# A minibinder against phosphoglycolate phosphatase, one side chain at a time

Our target was phosphoglycolate phosphatase from Bacteroidota: MEGIEHIVFDWGDTLMRDFPEKPGPMYSWDRIEVFPDAADVLKKLGEKYTLSVATNAGVSDTAAMRKALEMGNIDQYFKNHYSSKDLGVCKPDPQFFLRICMEADFCIDKSVMIGNDYNKDIVGAKTAGMKTILFNHAGAQGPFELADFQIRELKELLEILL

Our starting design was an 87-residue minibinder: GKAAVIRLRRKADYLGGHVQETQKALLKIMRKVRKARKRQGHASKKDRELERRKRRKFLGWWFALVATTIPLFKAMEEYRKEMEALQ

Let's begin with the site. The target's helices offered a largely nonpolar surface, including Pro94, Leu98, Met102 and Thr127. Its loops added exposed backbone, Leu146, and the acidic Asp105, Asp109 and Glu145. The binder met this site with two helices. Every residue I mention numbered above 87 belongs to the target, and the rest belong to the binder.

All structures and binding effects here were predicted by computer, and none was measured. Each candidate carried one mutation and was compared with the best design so far, which I'll call the parent.

## Arginine 80 to asparagine

On the binder's second helix, Arg80 hydrogen-bonded to the target's Asn119 and lay against Val123 and Leu146. With asparagine there, the binder's predicted hold on the target tightened, and this candidate became the parent.

Asn80 only grazed Tyr118, Val123 and Leu146, and the binder's Arg31 lost its hydrogen bond to the Asp105 backbone. The contacts don't explain the gain, though a short, neutral side chain may have been easier to accommodate.

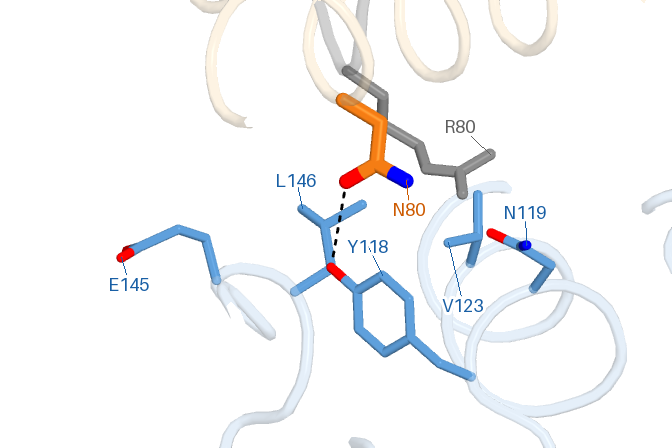
Arginine 80 (gray) to asparagine (orange), with the target's Tyr118, Asn119, Val123, Glu145 and Leu146 in blue. Each close-up shows one of several predicted models, with close polar atoms joined by dashes; only those that persist from model to model count as bonds in the text.

## Leucine 27 to isoleucine

On the first helix, Leu27 nestled among the target's Met102, Asp105, Phe106 and Cys107. In silico, isoleucine was expected to lower affinity sharply, so the parent stayed.

The candidate could not be placed reliably on the target. Isoleucine is just as greasy as leucine but branches closer to the backbone, so shape probably mattered here.

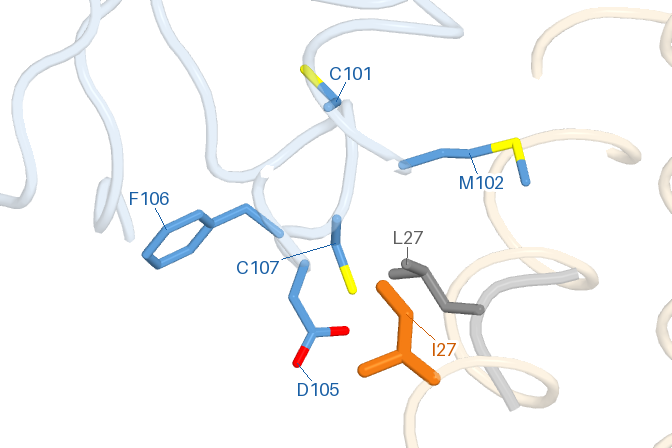
Leucine 27 to isoleucine, with the target's Cys101, Met102, Asp105, Phe106 and Cys107.

## Proline 71 to alanine

Pro71 sat in the second helix, with no lasting contact to the target. For predicted binding, alanine was strongly detrimental, and proline was kept.

Ala71 made no steady contact either. Elsewhere, the binder's Gln20 reached Asp109, but Gln23 left Leu98, and Phe73 left Pro92 and Pro94. Alanine usually suits a helix better, but this proline may have supplied a bend that positioned its neighbours.

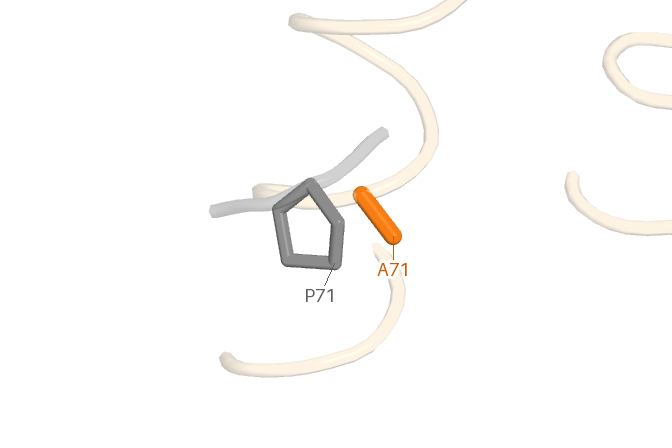
Proline 71 to alanine, with no target residue near enough to draw.

## Phenylalanine 58 to isoleucine

Phe58, on the second helix, rested against the target's Met102. If it became isoleucine, the prediction said, the binder would bind far worse. The mutation was dropped.

Ile58 had no consistent partner on the target. The binder's Gln23 also lost Leu98, although Gln20 gained Asp109 and Arg31 regained its bond to the Asp105 backbone. The smaller side chain likely lacked the ring's reach.

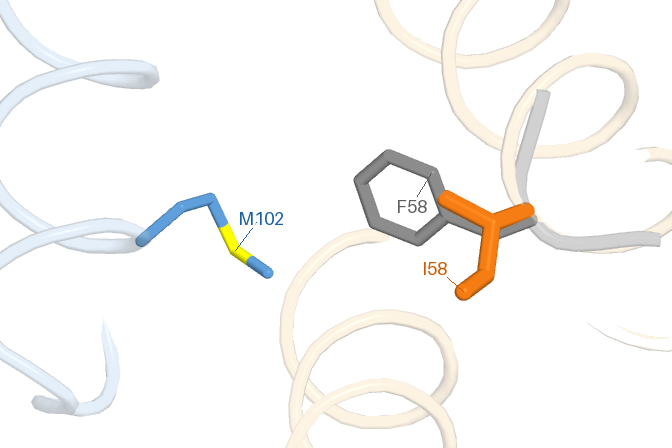
Phenylalanine 58 to isoleucine, beside the target's Met102.

## Leucine 72 to phenylalanine

Further along that helix, Leu72 touched the target's Thr127. Carrying phenylalanine, the candidate was predicted to be a much weaker binder than the parent, and it was set aside.

No trustworthy arrangement of the complex emerged. A rigid ring may have been too bulky so close to Thr127.

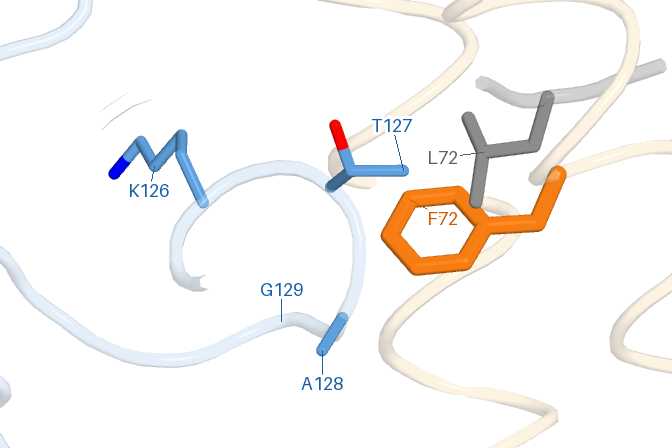
Leucine 72 to phenylalanine, with the target's Lys126, Thr127, Ala128 and Gly129.

## Arginine 31 to valine

Back on the first helix, Arg31 lay against the target's Asp105 and formed a salt bridge with it. With valine introduced, computed affinity fell steeply, so arginine remained.

The binding geometry became uncertain. Valine has neither the charge nor the length for that bridge, and it favors helices less, so either effect could have contributed.

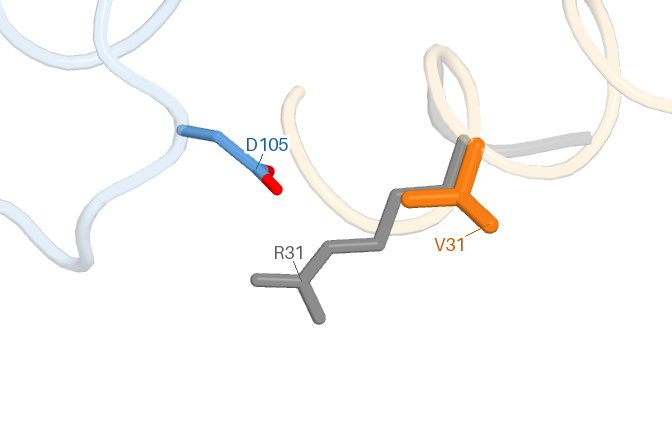
Arginine 31 to valine, overlaid on the parent's pose beside the target's Asp105.

## Methionine 30 to glutamine

Next door, Met30 leaned on the target's Met102. With glutamine in its place, the modelled hold on the target loosened greatly, and the parent stood.

There was no dependable pose to inspect. The two side chains are similar in length, which suggests that the trouble was a polar amide against a nonpolar patch.

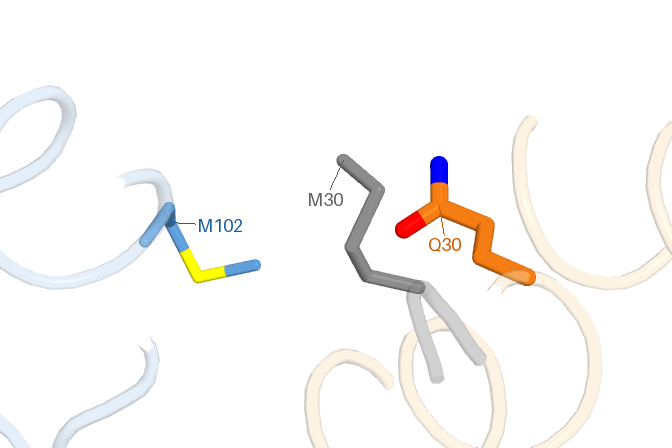
Methionine 30 to glutamine, overlaid on the parent's pose beside the target's Met102.

## Valine 66 to serine

Val66, in the second helix, contacted the target's Gln95. In silico, serine was expected to lower affinity substantially, and it was not carried forward.

Ser66 made no steady contact, and the binder shifted. Its Gln23 and Leu65 lost Leu98, while Arg34 lost a hydrogen bond to the Met102 backbone. Valine's small nonpolar bulk may have helped seat the whole binder.

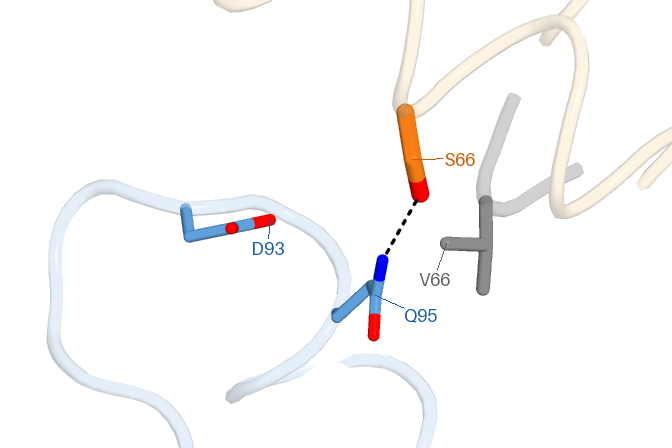
Valine 66 to serine, with the parent overlaid on the new pose near the target's Asp93 and Gln95.

## Phenylalanine 73 to glutamine

The ring of Phe73, also on the second helix, met the target's Pro92, Pro94 and Thr127. For modelled binding, glutamine was severely detrimental, and the ring stayed.

This candidate had no well-defined placement. Aromatic faces sit well against prolines, and a flexible, polar side chain presumably could not replace that surface.

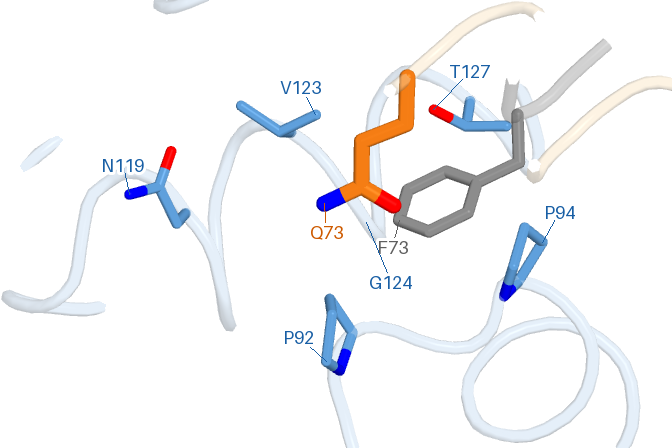
Phenylalanine 73 to glutamine, overlaid on the parent's pose with the target's Pro92, Pro94, Asn119, Val123, Gly124 and Thr127.

## Tyrosine 79 to arginine

Toward the end of the second helix, Tyr79 only brushed the target's Glu145 and Leu146. If arginine replaced it, the binder was predicted to bind better. This candidate, carrying Arg79 and Asn80, became the parent.

Arg79 formed a salt bridge with Glu145, and the pose moved. The binder's Gln20 traded its hydrogen bond to the Gly129 backbone for one to Asp109, and Arg31 recovered the Asp105 backbone. Gln23 lost Leu98 and its bond to the Phe106 backbone. Pairing opposite charges plausibly drove the gain, though the repositioning may also have helped.

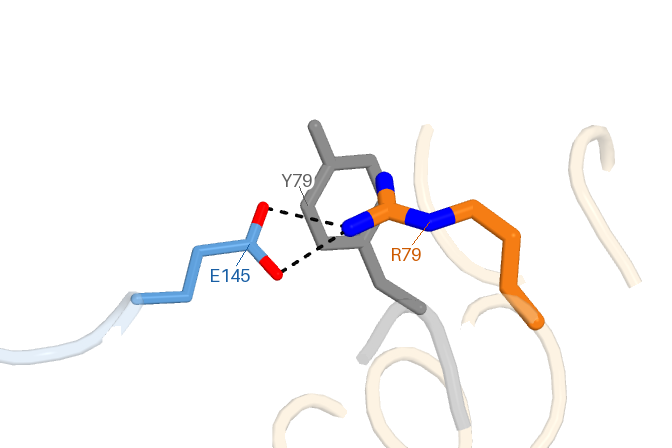
Tyrosine 79 to arginine, with the earlier binder overlaid on the new pose beside the target's Glu145.

## Lysine 24 to proline

Lys24, within the first helix, made only glancing contact with the target's Cys107. Carrying proline, the candidate was modelled as a far weaker binder than the parent, and lysine was retained.

Pro24 settled against Cys107, but the pose changed. The binder's Val5, Leu8 and Ala12 now met Glu145, Leu146 and Thr127, respectively. Gln20 lost its hydrogen bond to Asp109, Trp62 lost its bond to the Ala128 backbone, and Val66 left Pro94. Proline cannot donate a backbone hydrogen bond, and it probably distorted this helix.

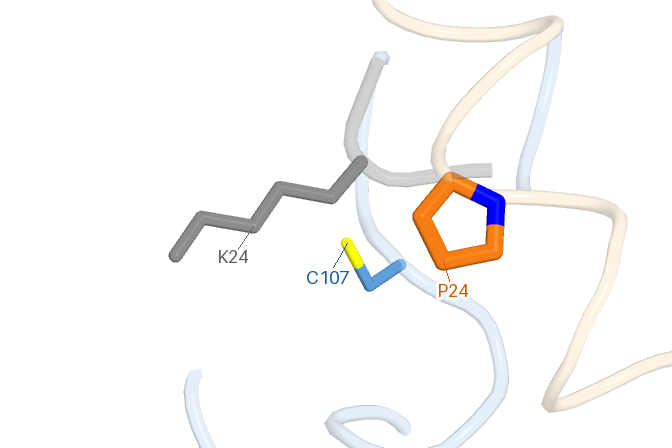
Lysine 24 to proline, beside the target's Cys107.

## Asparagine 80 to arginine

In this parent, Asn80 hydrogen-bonded to the target's Glu145, and the mutation restored the starting residue. With arginine reintroduced, predicted affinity fell a long way, so Asn80 stayed.

No reliable complex was obtained. Notice that asparagine beat arginine in both backgrounds. The longer side chain may fit poorly here, and having Arg79 next door could have added charge repulsion.

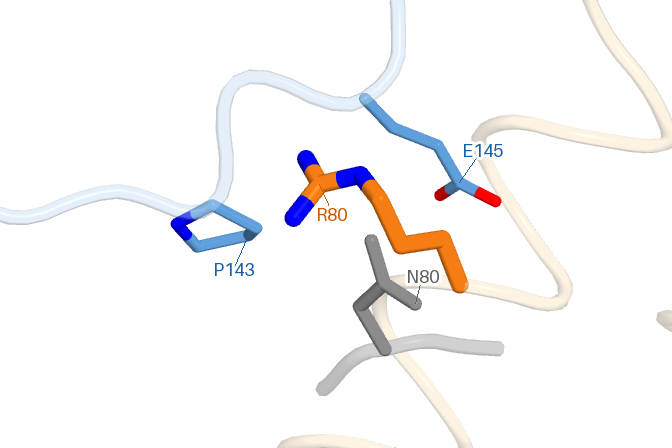
Asparagine 80 to arginine, overlaid on the parent's pose with the target's Pro143 and Glu145.

## Phenylalanine 73 to tryptophan

By now, Phe73 lay against the target's Lys126, Thr127 and Leu146. With tryptophan, the computed hold on the target loosened drastically, and the parent was kept.

The binder's position was again unresolved. Since polar glutamine and larger tryptophan both fared badly, albeit in different parents, this position seemed to need a nonpolar group of about phenylalanine's size.

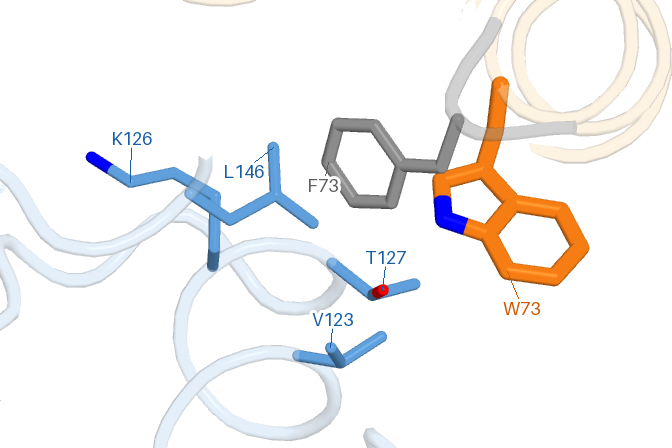
Phenylalanine 73 to tryptophan, overlaid on the parent's pose with the target's Val123, Lys126, Thr127 and Leu146.

## Glutamine 20 to methionine

On the first helix, Gln20 touched the target's Asp109 and hydrogen-bonded to it. In silico, methionine was expected to cut affinity heavily, and it was not adopted.

The prediction gave no convincing pose. Methionine's side chain cannot donate a hydrogen bond, so it likely left that carboxylate without its partner.

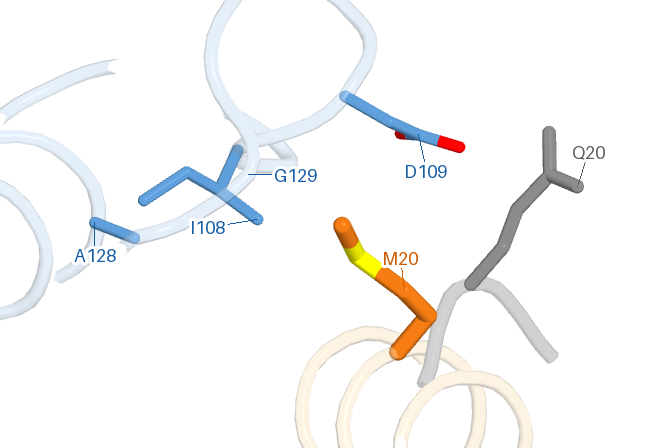
Glutamine 20 to methionine, with the target's Ile108, Asp109, Ala128 and Gly129.

## Threonine 69 to asparagine

Thr69, on the second helix, hydrogen-bonded to the backbone of the target's Thr127. For predicted binding, asparagine was beneficial, and it joined Arg79 and Asn80 in the new parent.

Asn69 kept that bond and also pressed against Thr127. The binder's Val66 gained contact with the same residue, while Ile70 lost it. The longer amide side chain may have allowed a snugger fit.

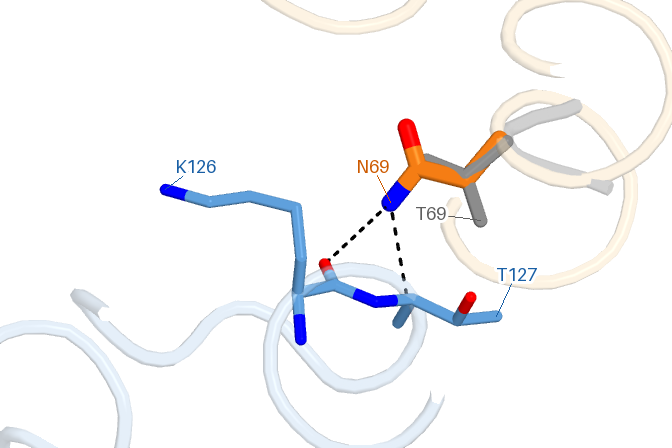
Threonine 69 to asparagine, with the target's Lys126 and Thr127.

## Glutamate 77 to aspartate

Glu77, on the same helix, had no persistent contact with the target. If it became aspartate, the binder was predicted to bind about equally well, so the parent was unchanged.

Asp77 found no steady partner either. Shortening a side chain outside the interface while keeping its charge apparently mattered little.

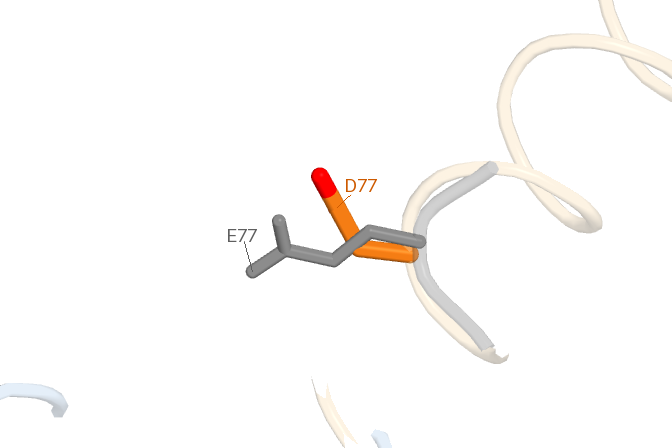
Glutamate 77 to aspartate, with no target residue near enough to draw.

## Asn69, Arg79 and Asn80 together

The best design overall combined threonine 69 to asparagine, tyrosine 79 to arginine and arginine 80 to asparagine. It was predicted to bind far better than the start, with a confidently modelled interface.

Its sequence was: GKAAVIRLRRKADYLGGHVQETQKALLKIMRKVRKARKRQGHASKKDRELERRKRRKFLGWWFALVATNIPLFKAMEERNKEMEALQ

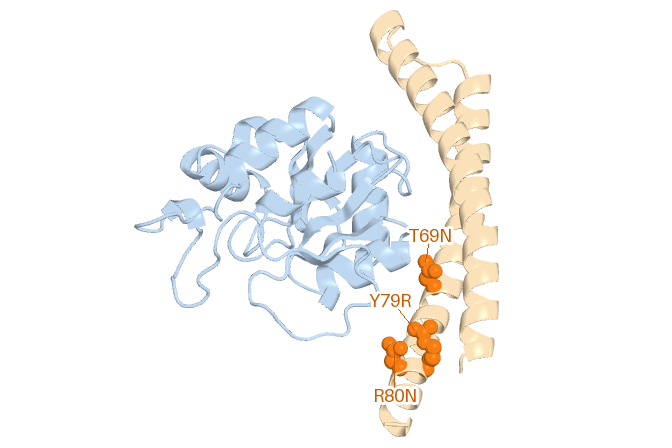
The whole final complex, with the target pale blue, the binder pale orange and the side chains that differ from the start as orange spheres.

So what did this target want from a binder? The predictions favored well-fitted nonpolar side chains across its helices. The binder's Leu26, Leu27 and Met30 covered Met102, Phe58 and Trp62 met Leu98, Val66 spanned Pro94 and Thr127, and Phe73 lay against Lys126, Thr127 and Leu146.

Around these, they favored polar partners for the acidic loops: Gln20 for Asp109, Arg31 and Arg34 for Asp105, and Arg79 with the shorter Asn80 for Glu145, which Met76 also touched. Gln23, Trp62 and Asn69 hydrogen-bonded to the target's backbone. Positions 23, 26, 34, 62 and 76 were never varied, so their roles rest on modelled contacts alone.

The predictions argued against polar replacements at binder positions 30, 66 and 73, nonpolar ones at 20 and 31, isoleucine at 27 and 58, and extra bulk at 72, 73 and 80. They also favored keeping proline at 71 and avoiding it at 24, probably because the shape of each helix decided where its side chains landed.